Engineer: The target is a DUF3006 domain-containing protein from Clostridium, possibly just one domain of it.

Target sequence: MRRSYIVDRIEGSFAVCEEEDGTMENISLEKIKGDIRDGVILLETCKGYFRVDEEKTREREKEVQDFMKGMWSDEE

Starting nanobody sequence: QVQLQESGGGLVQPGGSLRLSCAASGRSVNLDIVSWFRQAPGKEREFVAVASFLYGRTFYADSVQGRFTVSRDDAKNTVYLQMNSLKPEDTAVYYCAILDLRLGSEPKIYWGQGTQVTVSS

Predicted starting complex, target first:
Amino acid sequence: MRRSYIVDRIEGSFAVCEEEDGTMENISLEKIKGDIRDGVILLETCKGYFRVDEEKTREREKEVQDFMKGMWSDEE
Amino acid sequence: QVQLQESGGGLVQPGGSLRLSCAASGRSVNLDIVSWFRQAPGKEREFVAVASFLYGRTFYADSVQGRFTVSRDDAKNTVYLQMNSLKPEDTAVYYCAILDLRLGSEPKIYWGQGTQVTVSS
């Protein structure tokens, strides 16, 4: 199963990224292709190189939004 | 694992303001959904607010809309609930909660221990 990375924040020339287990890793921006911003999901394309996975990023945004709506809904 | 500690509760007069803090430790909560709930004596715990600071989305219960604001410290790991125009009906124990939506994992919720807010005329 592929591990996913999500960008927590940008600091200087690095994206500070979080793995599924909460481990943080700094990834150089020059090794990432795509629109790098907080919250995007990275896909490893070859060893040590990544691209922004816009489709998975969009899917996570929807998942988060659905969960937020569910937190105040008392459906039975 | 993340640990949550609320603070800032107390006694305040109607019309007053109070800011609650939720300090998180153990890991960054920038990627988590943050929520506030409250429980008045003899009532069930009710939703107050939920926010994803990462995606810029915030929702409030109708009863607090326009009076309460969720925010965070730019240094992060501390979330705030600014409560303005307080009413006696806002009296409750307030809880912060973090919903952990880790990639590829089942959601998990972490609760703080609560802070008492009393609005007395």

Analyst: Every structure and binding outcome here is a computed prediction, not a measurement.

Engineer: Numbering each chain sequentially, the first mutant changes the binder's asparagine 30 to arginine, in CDR1. True or false: it binds less tightly than the starting design.

Analyst: False; predicted binding is roughly equal. Arg30 keeps the asparagine's hydrogen bond to the backbone of target Asp8, lies against that residue, and adds a salt bridge with target Asp38. A positive charge suits this acidic patch, but exposed salt bridges often gain little over contact with water, which may be the case here. We keep the starting design.

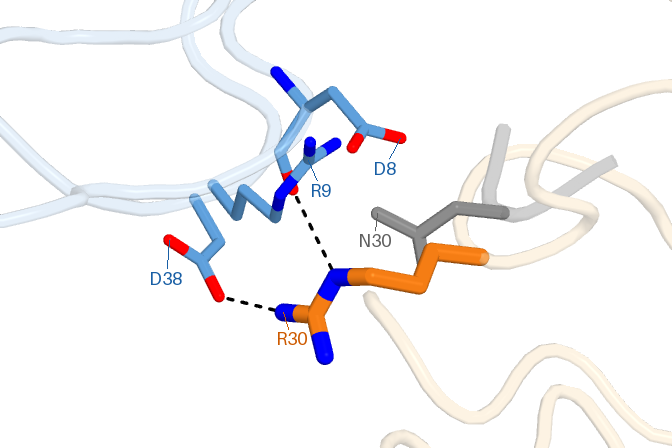
Asparagine 30 to arginine near target Asp8, Arg9 and Asp38, with the old side chain gray, the new one orange and target residues blue. The close-ups each come from a single predicted structure, whose polar contacts are dashed; the text follows the consensus of the predictions, so the two can differ.

Engineer: Is aspartate 100 to valine, in CDR3, favourable or unfavourable for binding?

Analyst: Favourable, as predicted. Neither side chain steadily touches the target, so the effect is probably indirect. Elsewhere, binder Arg27 gains a salt bridge with target Glu18, and binder Tyr55 a hydrogen bond to the backbone of target Gly39, while binder Ser35 leaves target Met71. Valine may reshape the loop, or losing a negative charge may help against an acidic target. This becomes the best design so far.

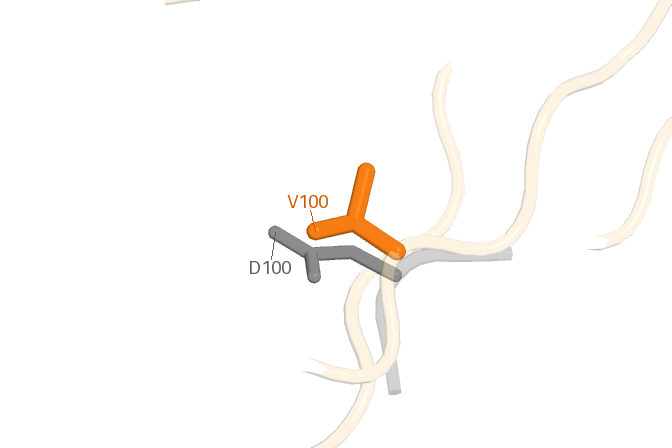
Aspartate 100 to valine, with no target residue close enough to draw.

Engineer: How does threonine 58 to serine, in CDR2, look for binding?

Analyst: Unremarkable, with modelled binding about unchanged. Both residues only graze target Met68. Next door, binder Arg57 gains a salt bridge with target Glu61 and a hydrogen bond to Gln65, but binder Tyr55 lets go of target Gly39 and Arg60. Those shifts may cancel, and Thr58 stays.

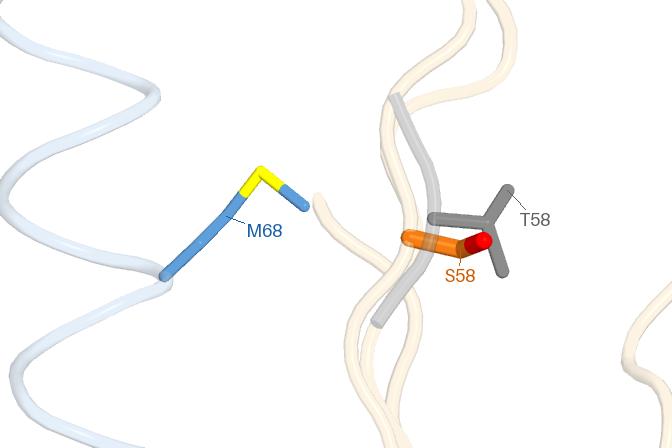
Threonine 58 to serine beside target Met68.

Engineer: Rate isoleucine 109 to methionine, in CDR3: helps, hurts, or neutral?

Analyst: Neutral in the prediction. Isoleucine hardly reaches target Met71, whereas the longer methionine rests against it. The pairing is suitably hydrophobic, but perhaps too peripheral to repay pinning down a flexible side chain. It isn't carried forward.

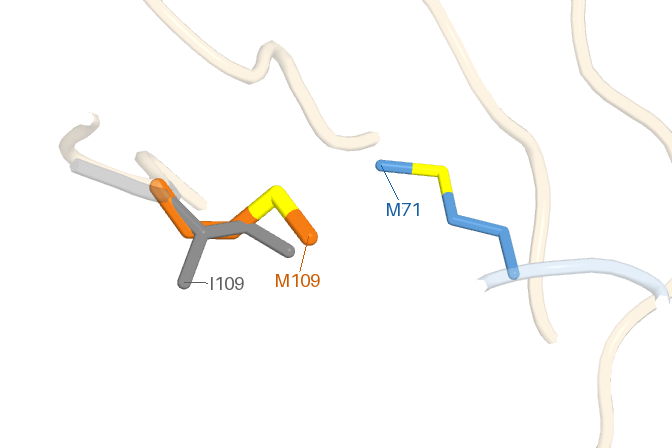
Isoleucine 109 to methionine beside target Met71.

Engineer: Were the binder to carry glycine 104 to methionine, also in CDR3, how would it fare?

Analyst: Likely on par with the best design so far, by the prediction. Glycine has no steady contact here, and methionine reaches target Glu20, though a charged residue is an indifferent partner for a greasy chain. Binder Ser35 regains target Met71, while binder Leu103 loses target Ile41. Gly104 remains.

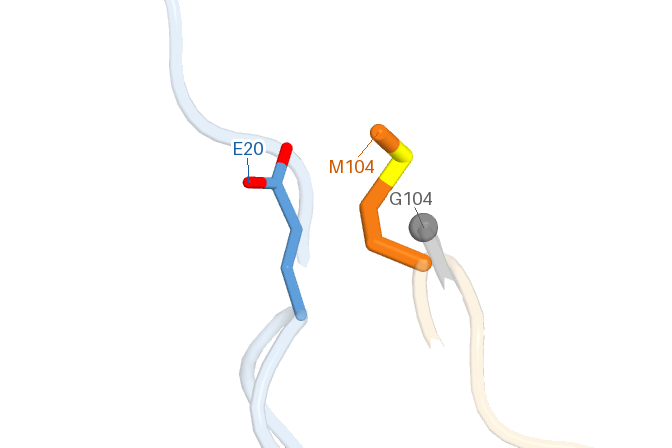
Glycine 104 to methionine beside target Glu20.

Engineer: Would phenylalanine 59 to arginine, in CDR2, be a step backward?

Analyst: No, the computed result is more like standing still. The ring lies against Met68 and Trp72 on a target helix. Arginine instead hydrogen-bonds to the Met68 backbone and runs alongside target Lys69. The polar contact may make up for the lost hydrophobic ones, so an aromatic ring seems optional here. We keep Phe59.

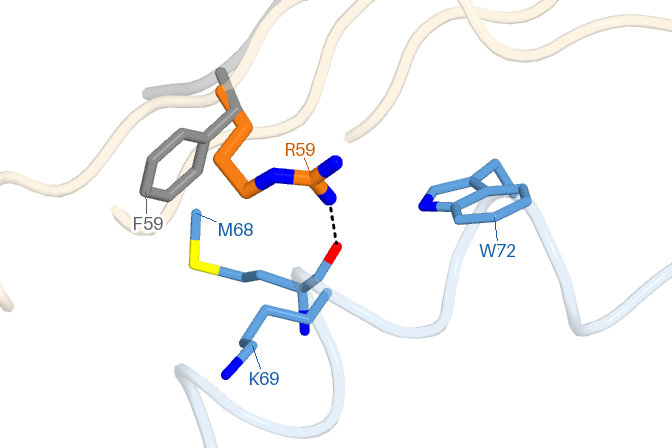
Phenylalanine 59 to arginine among target Met68, Lys69 and Trp72.

Engineer: Take arginine 102 to leucine together with proline 107 to threonine, both in CDR3. True or false: this mutant binds less tightly than the best design so far.

Analyst: False; it is predicted to bind far more tightly. Arg102 rests on target Gly22, and leucine shifts to Asp21. Threonine touches target Phe67, as proline does. Binder Gly104 now makes a backbone-to-backbone hydrogen bond with target Glu20, and binder Asn30 gains one to target Asp38, though binder Tyr55 loses its bond to target Gly39. CDR3 may be settling better against the target's acidic loop, but neither replacement can be credited alone. Both are carried forward.

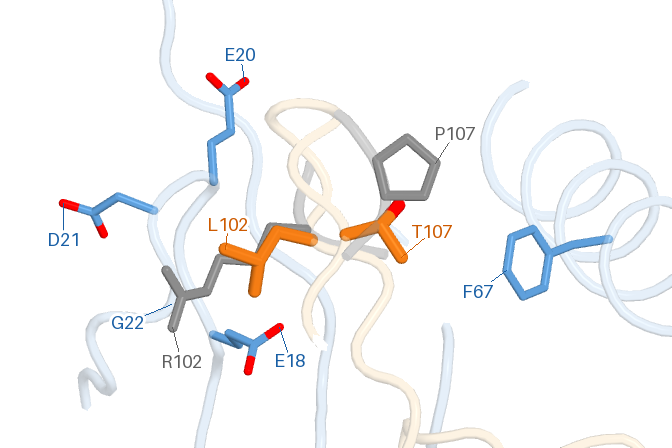
Arginine 102 to leucine and proline 107 to threonine, with target Glu20, Asp21, Gly22 and Phe67.

Engineer: Is serine 28 to glycine in CDR1, with glycine 104 to leucine in CDR3, favourable or unfavourable?

Analyst: Strongly unfavourable in the prediction, and the mutant's placement on the target is too uncertain to read contacts from. Glycine removes the hydroxyl through which Ser28 hydrogen-bonds to target Asp8. Leucine might disturb the backbone bond between Gly104 and target Glu20. Methionine is tolerated at 104 in the earlier design, which lacks that bond, so bulk alone is no sure explanation. Either replacement could be responsible, and both are dropped.

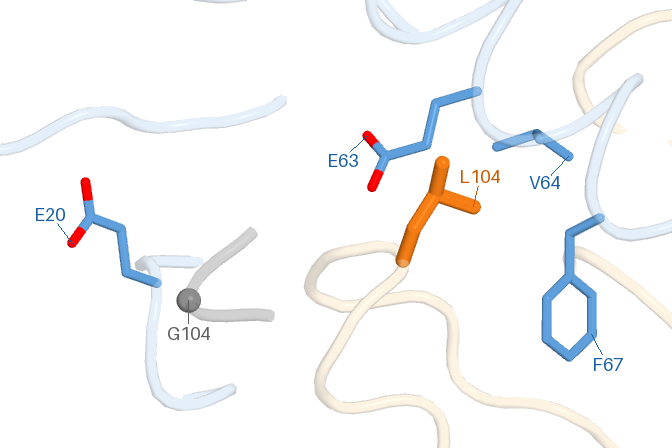
Glycine 104 to leucine, laid onto the earlier design's pose, near target Glu20, Glu63, Val64 and Phe67.

Engineer: How does lysine 108 to tyrosine, in CDR3, look?

Analyst: Predicted binding is essentially unchanged. Neither residue makes lasting contact with the target, so the ring presumably has nothing to grip. Lys108 stays.

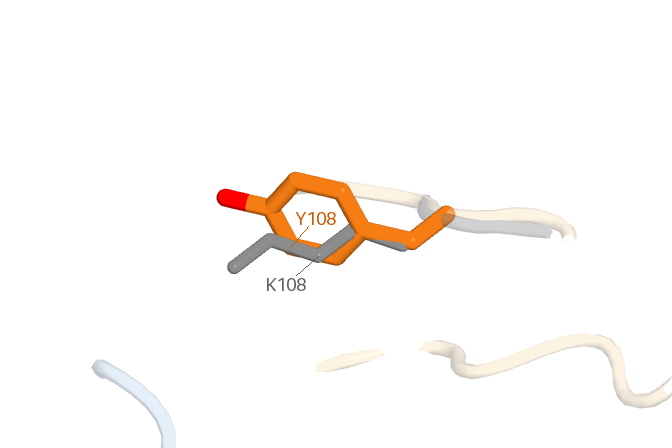
Lysine 108 to tyrosine, with no target residue within drawing range.

Engineer: Rate leucine 103 to isoleucine plus threonine 107 to glycine, both in CDR3: helps, hurts, or neutral?

Analyst: It hurts predicted binding. Leu103 nestles among target Ser4, Tyr5, Ile6, Glu20, Ile41 and Arg60, and isoleucine keeps all but Arg60. Glycine gives up the contact of Thr107 with target Phe67, and binder Ile33 loses Phe67 too. Branching nearer the backbone may fit less well at 103, or glycine may loosen the loop; this mutant can't separate the two. Neither is kept.

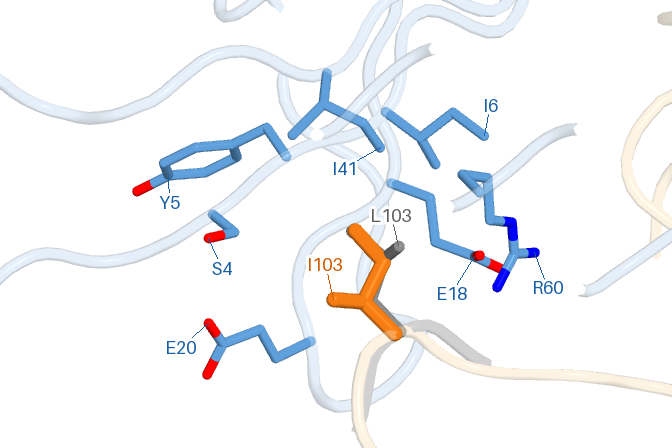
Leucine 103 to isoleucine among target Ser4, Tyr5, Ile6, Glu20, Ile41 and Arg60.

Engineer: How would the binder fare with serine 52 to proline, in CDR2?

Analyst: It is expected to do far worse than the best design so far. Proline touches target Met68 just as serine does, but binder Val50 loses target Met71 and binder Phe59 loses target Trp72, which binder Ile33 picks up. Proline restricts the backbone and lacks an amide hydrogen, so it may distort how CDR2 meets the helix. Ser52 stays.

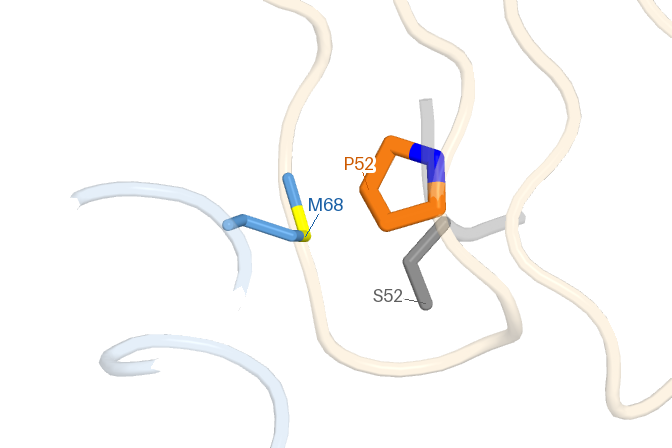
Serine 52 to proline beside target Met68.

Engineer: Would isoleucine 33 to leucine in CDR1, with leucine 101 to arginine in CDR3, be a step backward?

Analyst: Yes, modelled binding worsens greatly. Leu33 keeps the isoleucine's contacts with target Val64, Phe67 and Met68. Leu101 leans on target Phe67 and bonds through its backbone to target Arg60; arginine does neither and only brushes target Glu18. Binder Leu102 also loses target Asp21, and the salt bridge from binder Arg27 to Glu18 goes. Putting a charge at a hydrophobic contact is the likelier cause, though it isn't isolated. Both replacements are discarded.

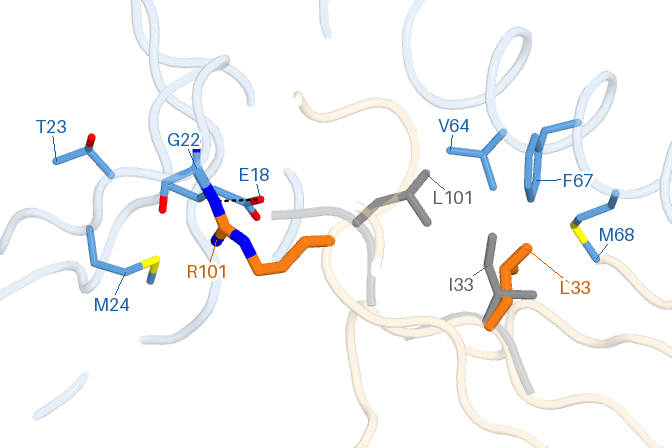
Leucine 101 to arginine and isoleucine 33 to leucine, with the old binder laid onto the new pose, near target Glu18, Val64, Phe67 and Met68.

Engineer: True or false: threonine 58 to glycine, in CDR2, binds less tightly than the best design so far.

Analyst: False; it is predicted to bind more tightly. Threonine has no steady contact in this design, and glycine merely skims target Met68. The gains are at binder Tyr55, which recovers its hydrogen bond to the backbone of target Gly39 and rests against Gly39 and Arg60, although binder Leu103 loses target Ile41 and Arg60. Since serine at 58 is neutral in an earlier design, glycine's particular backbone freedom may be what lets CDR2 settle. This is now the best design so far.

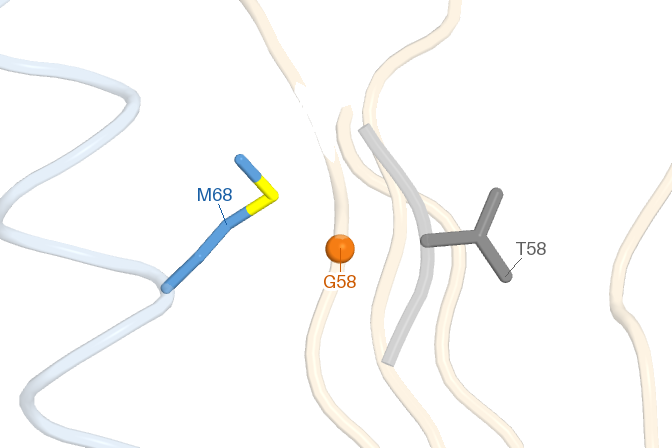
Threonine 58 to glycine beside target Met68.

Engineer: Is arginine 57 to leucine in CDR2, with leucine 102 to proline in CDR3, favourable or unfavourable?

Analyst: Very unfavourable, as computed. Arg57 hydrogen-bonds through its backbone to target Gln65; leucine instead lies against Gln65 and Met68, and binder Tyr55 loses target Gly39 and Arg60. Proline abandons the contacts of Leu102 with target Asp21 and Gly22, only grazing Glu20 and Arg60, perhaps because it bends CDR3 away. Either loop could account for the loss, and neither replacement is kept.

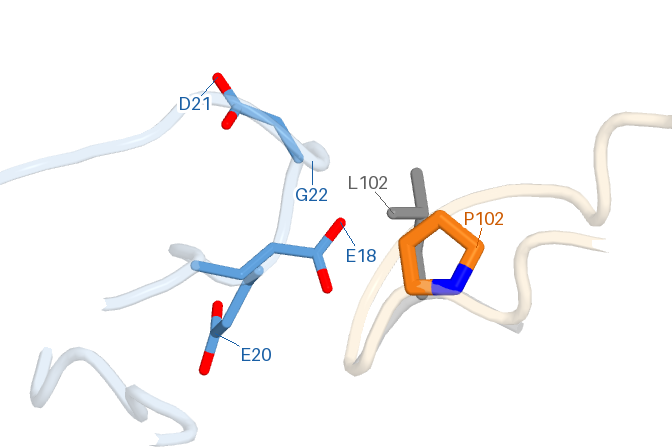
Leucine 102 to proline near target Glu18, Glu20, Asp21 and Gly22.

Engineer: How does asparagine 30 to tyrosine, in CDR1, look for binding?

Analyst: Poor; predicted binding deteriorates sharply. Asn30 hydrogen-bonds to target Asp38 and the backbone of target Asp8, while tyrosine just sits against Asp8. The tolerated arginine keeps the backbone bond and engages Asp38, so the trouble is probably lost polar pairing more than size. Asn30 stays.

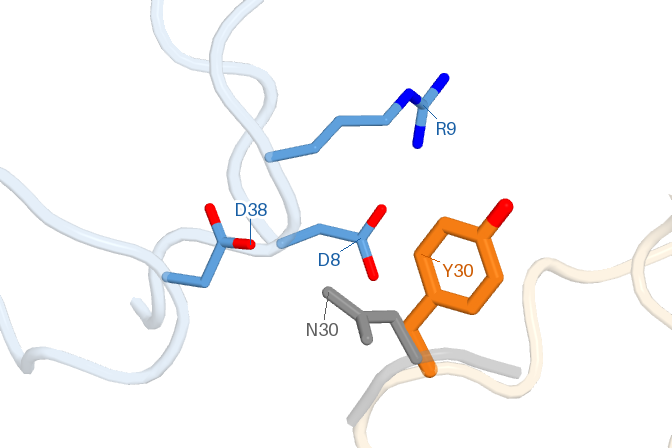
Asparagine 30 to tyrosine near target Asp8, Arg9 and Asp38.

Engineer: Rate arginine 27 to lysine in CDR1, with arginine 57 to leucine in CDR2: helps, hurts, or neutral?

Analyst: It hurts, in the prediction. Lysine keeps the charge but, with its shorter reach, loses the salt bridge from Arg27 to target Glu18. Leu57 again trades the backbone bond to target Gln65 for packing against Gln65 and Met68, and binder Tyr55 again leaves target Gly39. A new salt bridge from binder Lys76 to target Asp38 apparently doesn't compensate. Both mutants with Leu57 do worse, which casts suspicion on it, but it never appears alone. Neither replacement is kept.

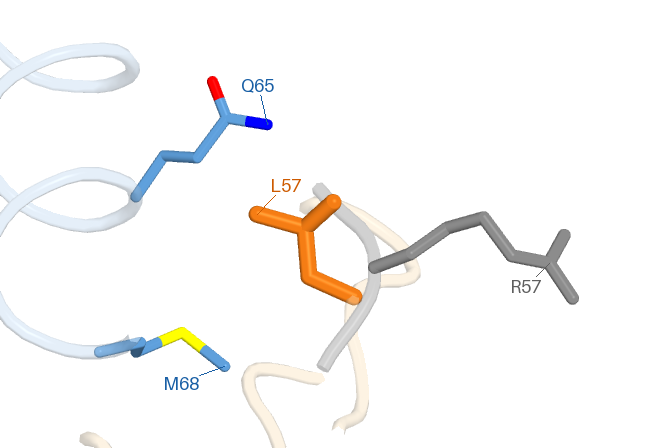
Arginine 57 to leucine beside target Gln65 and Met68.

Engineer: Which design is best overall?

Analyst: The one with threonine 58 to glycine, aspartate 100 to valine, arginine 102 to leucine and proline 107 to threonine. It is predicted to bind far better than the start, with a confidently modelled interface.

Final sequence: QVQLQESGGGLVQPGGSLRLSCAASGRSVNLDIVSWFRQAPGKEREFVAVASFLYGRGFYADSVQGRFTVSRDDAKNTVYLQMNSLKPEDTAVYYCAILVLLLGSETKIYWGQGTQVTVSS

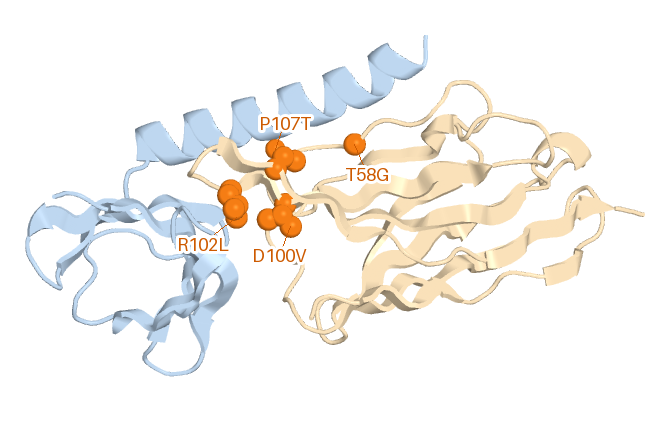
The whole final complex, target pale blue and binder pale orange, with side chains that differ from the start as orange spheres.

Engineer: What does this target want from a binder?

Analyst: The predictions favour mostly hydrophobic cover for the helix bearing target Val64, Phe67, Met68, Met71 and Trp72. Binder Ile33, Phe37, Phe47, Val50, Phe59, Leu99 and Leu101 supply it, though position 59 also accepts arginine. Binder Leu31 and Leu103 cover the strand around target Ile6.

At the acidic residues, they favour well-placed polar partners: binder Arg27 for target Glu18, Ser28 for Asp8, and Asn30 for the Asp8 backbone and Asp38. They also favour loops that can meet the target's backbone, binder Tyr55 at Gly39 and binder Gly104 at Glu20. Binder Gly58 and Val100 seem to help indirectly, and Leu102 and Thr107 are supported as a pair.

They argue against binder proline at 52 and tyrosine at 30. Arginine at 101, proline at 102, leucine at 57 or 104, and glycine at 28 or 107 are suspect, though seen only in pairs. Simply adding a contact at the edge of the interface brings no predicted gain.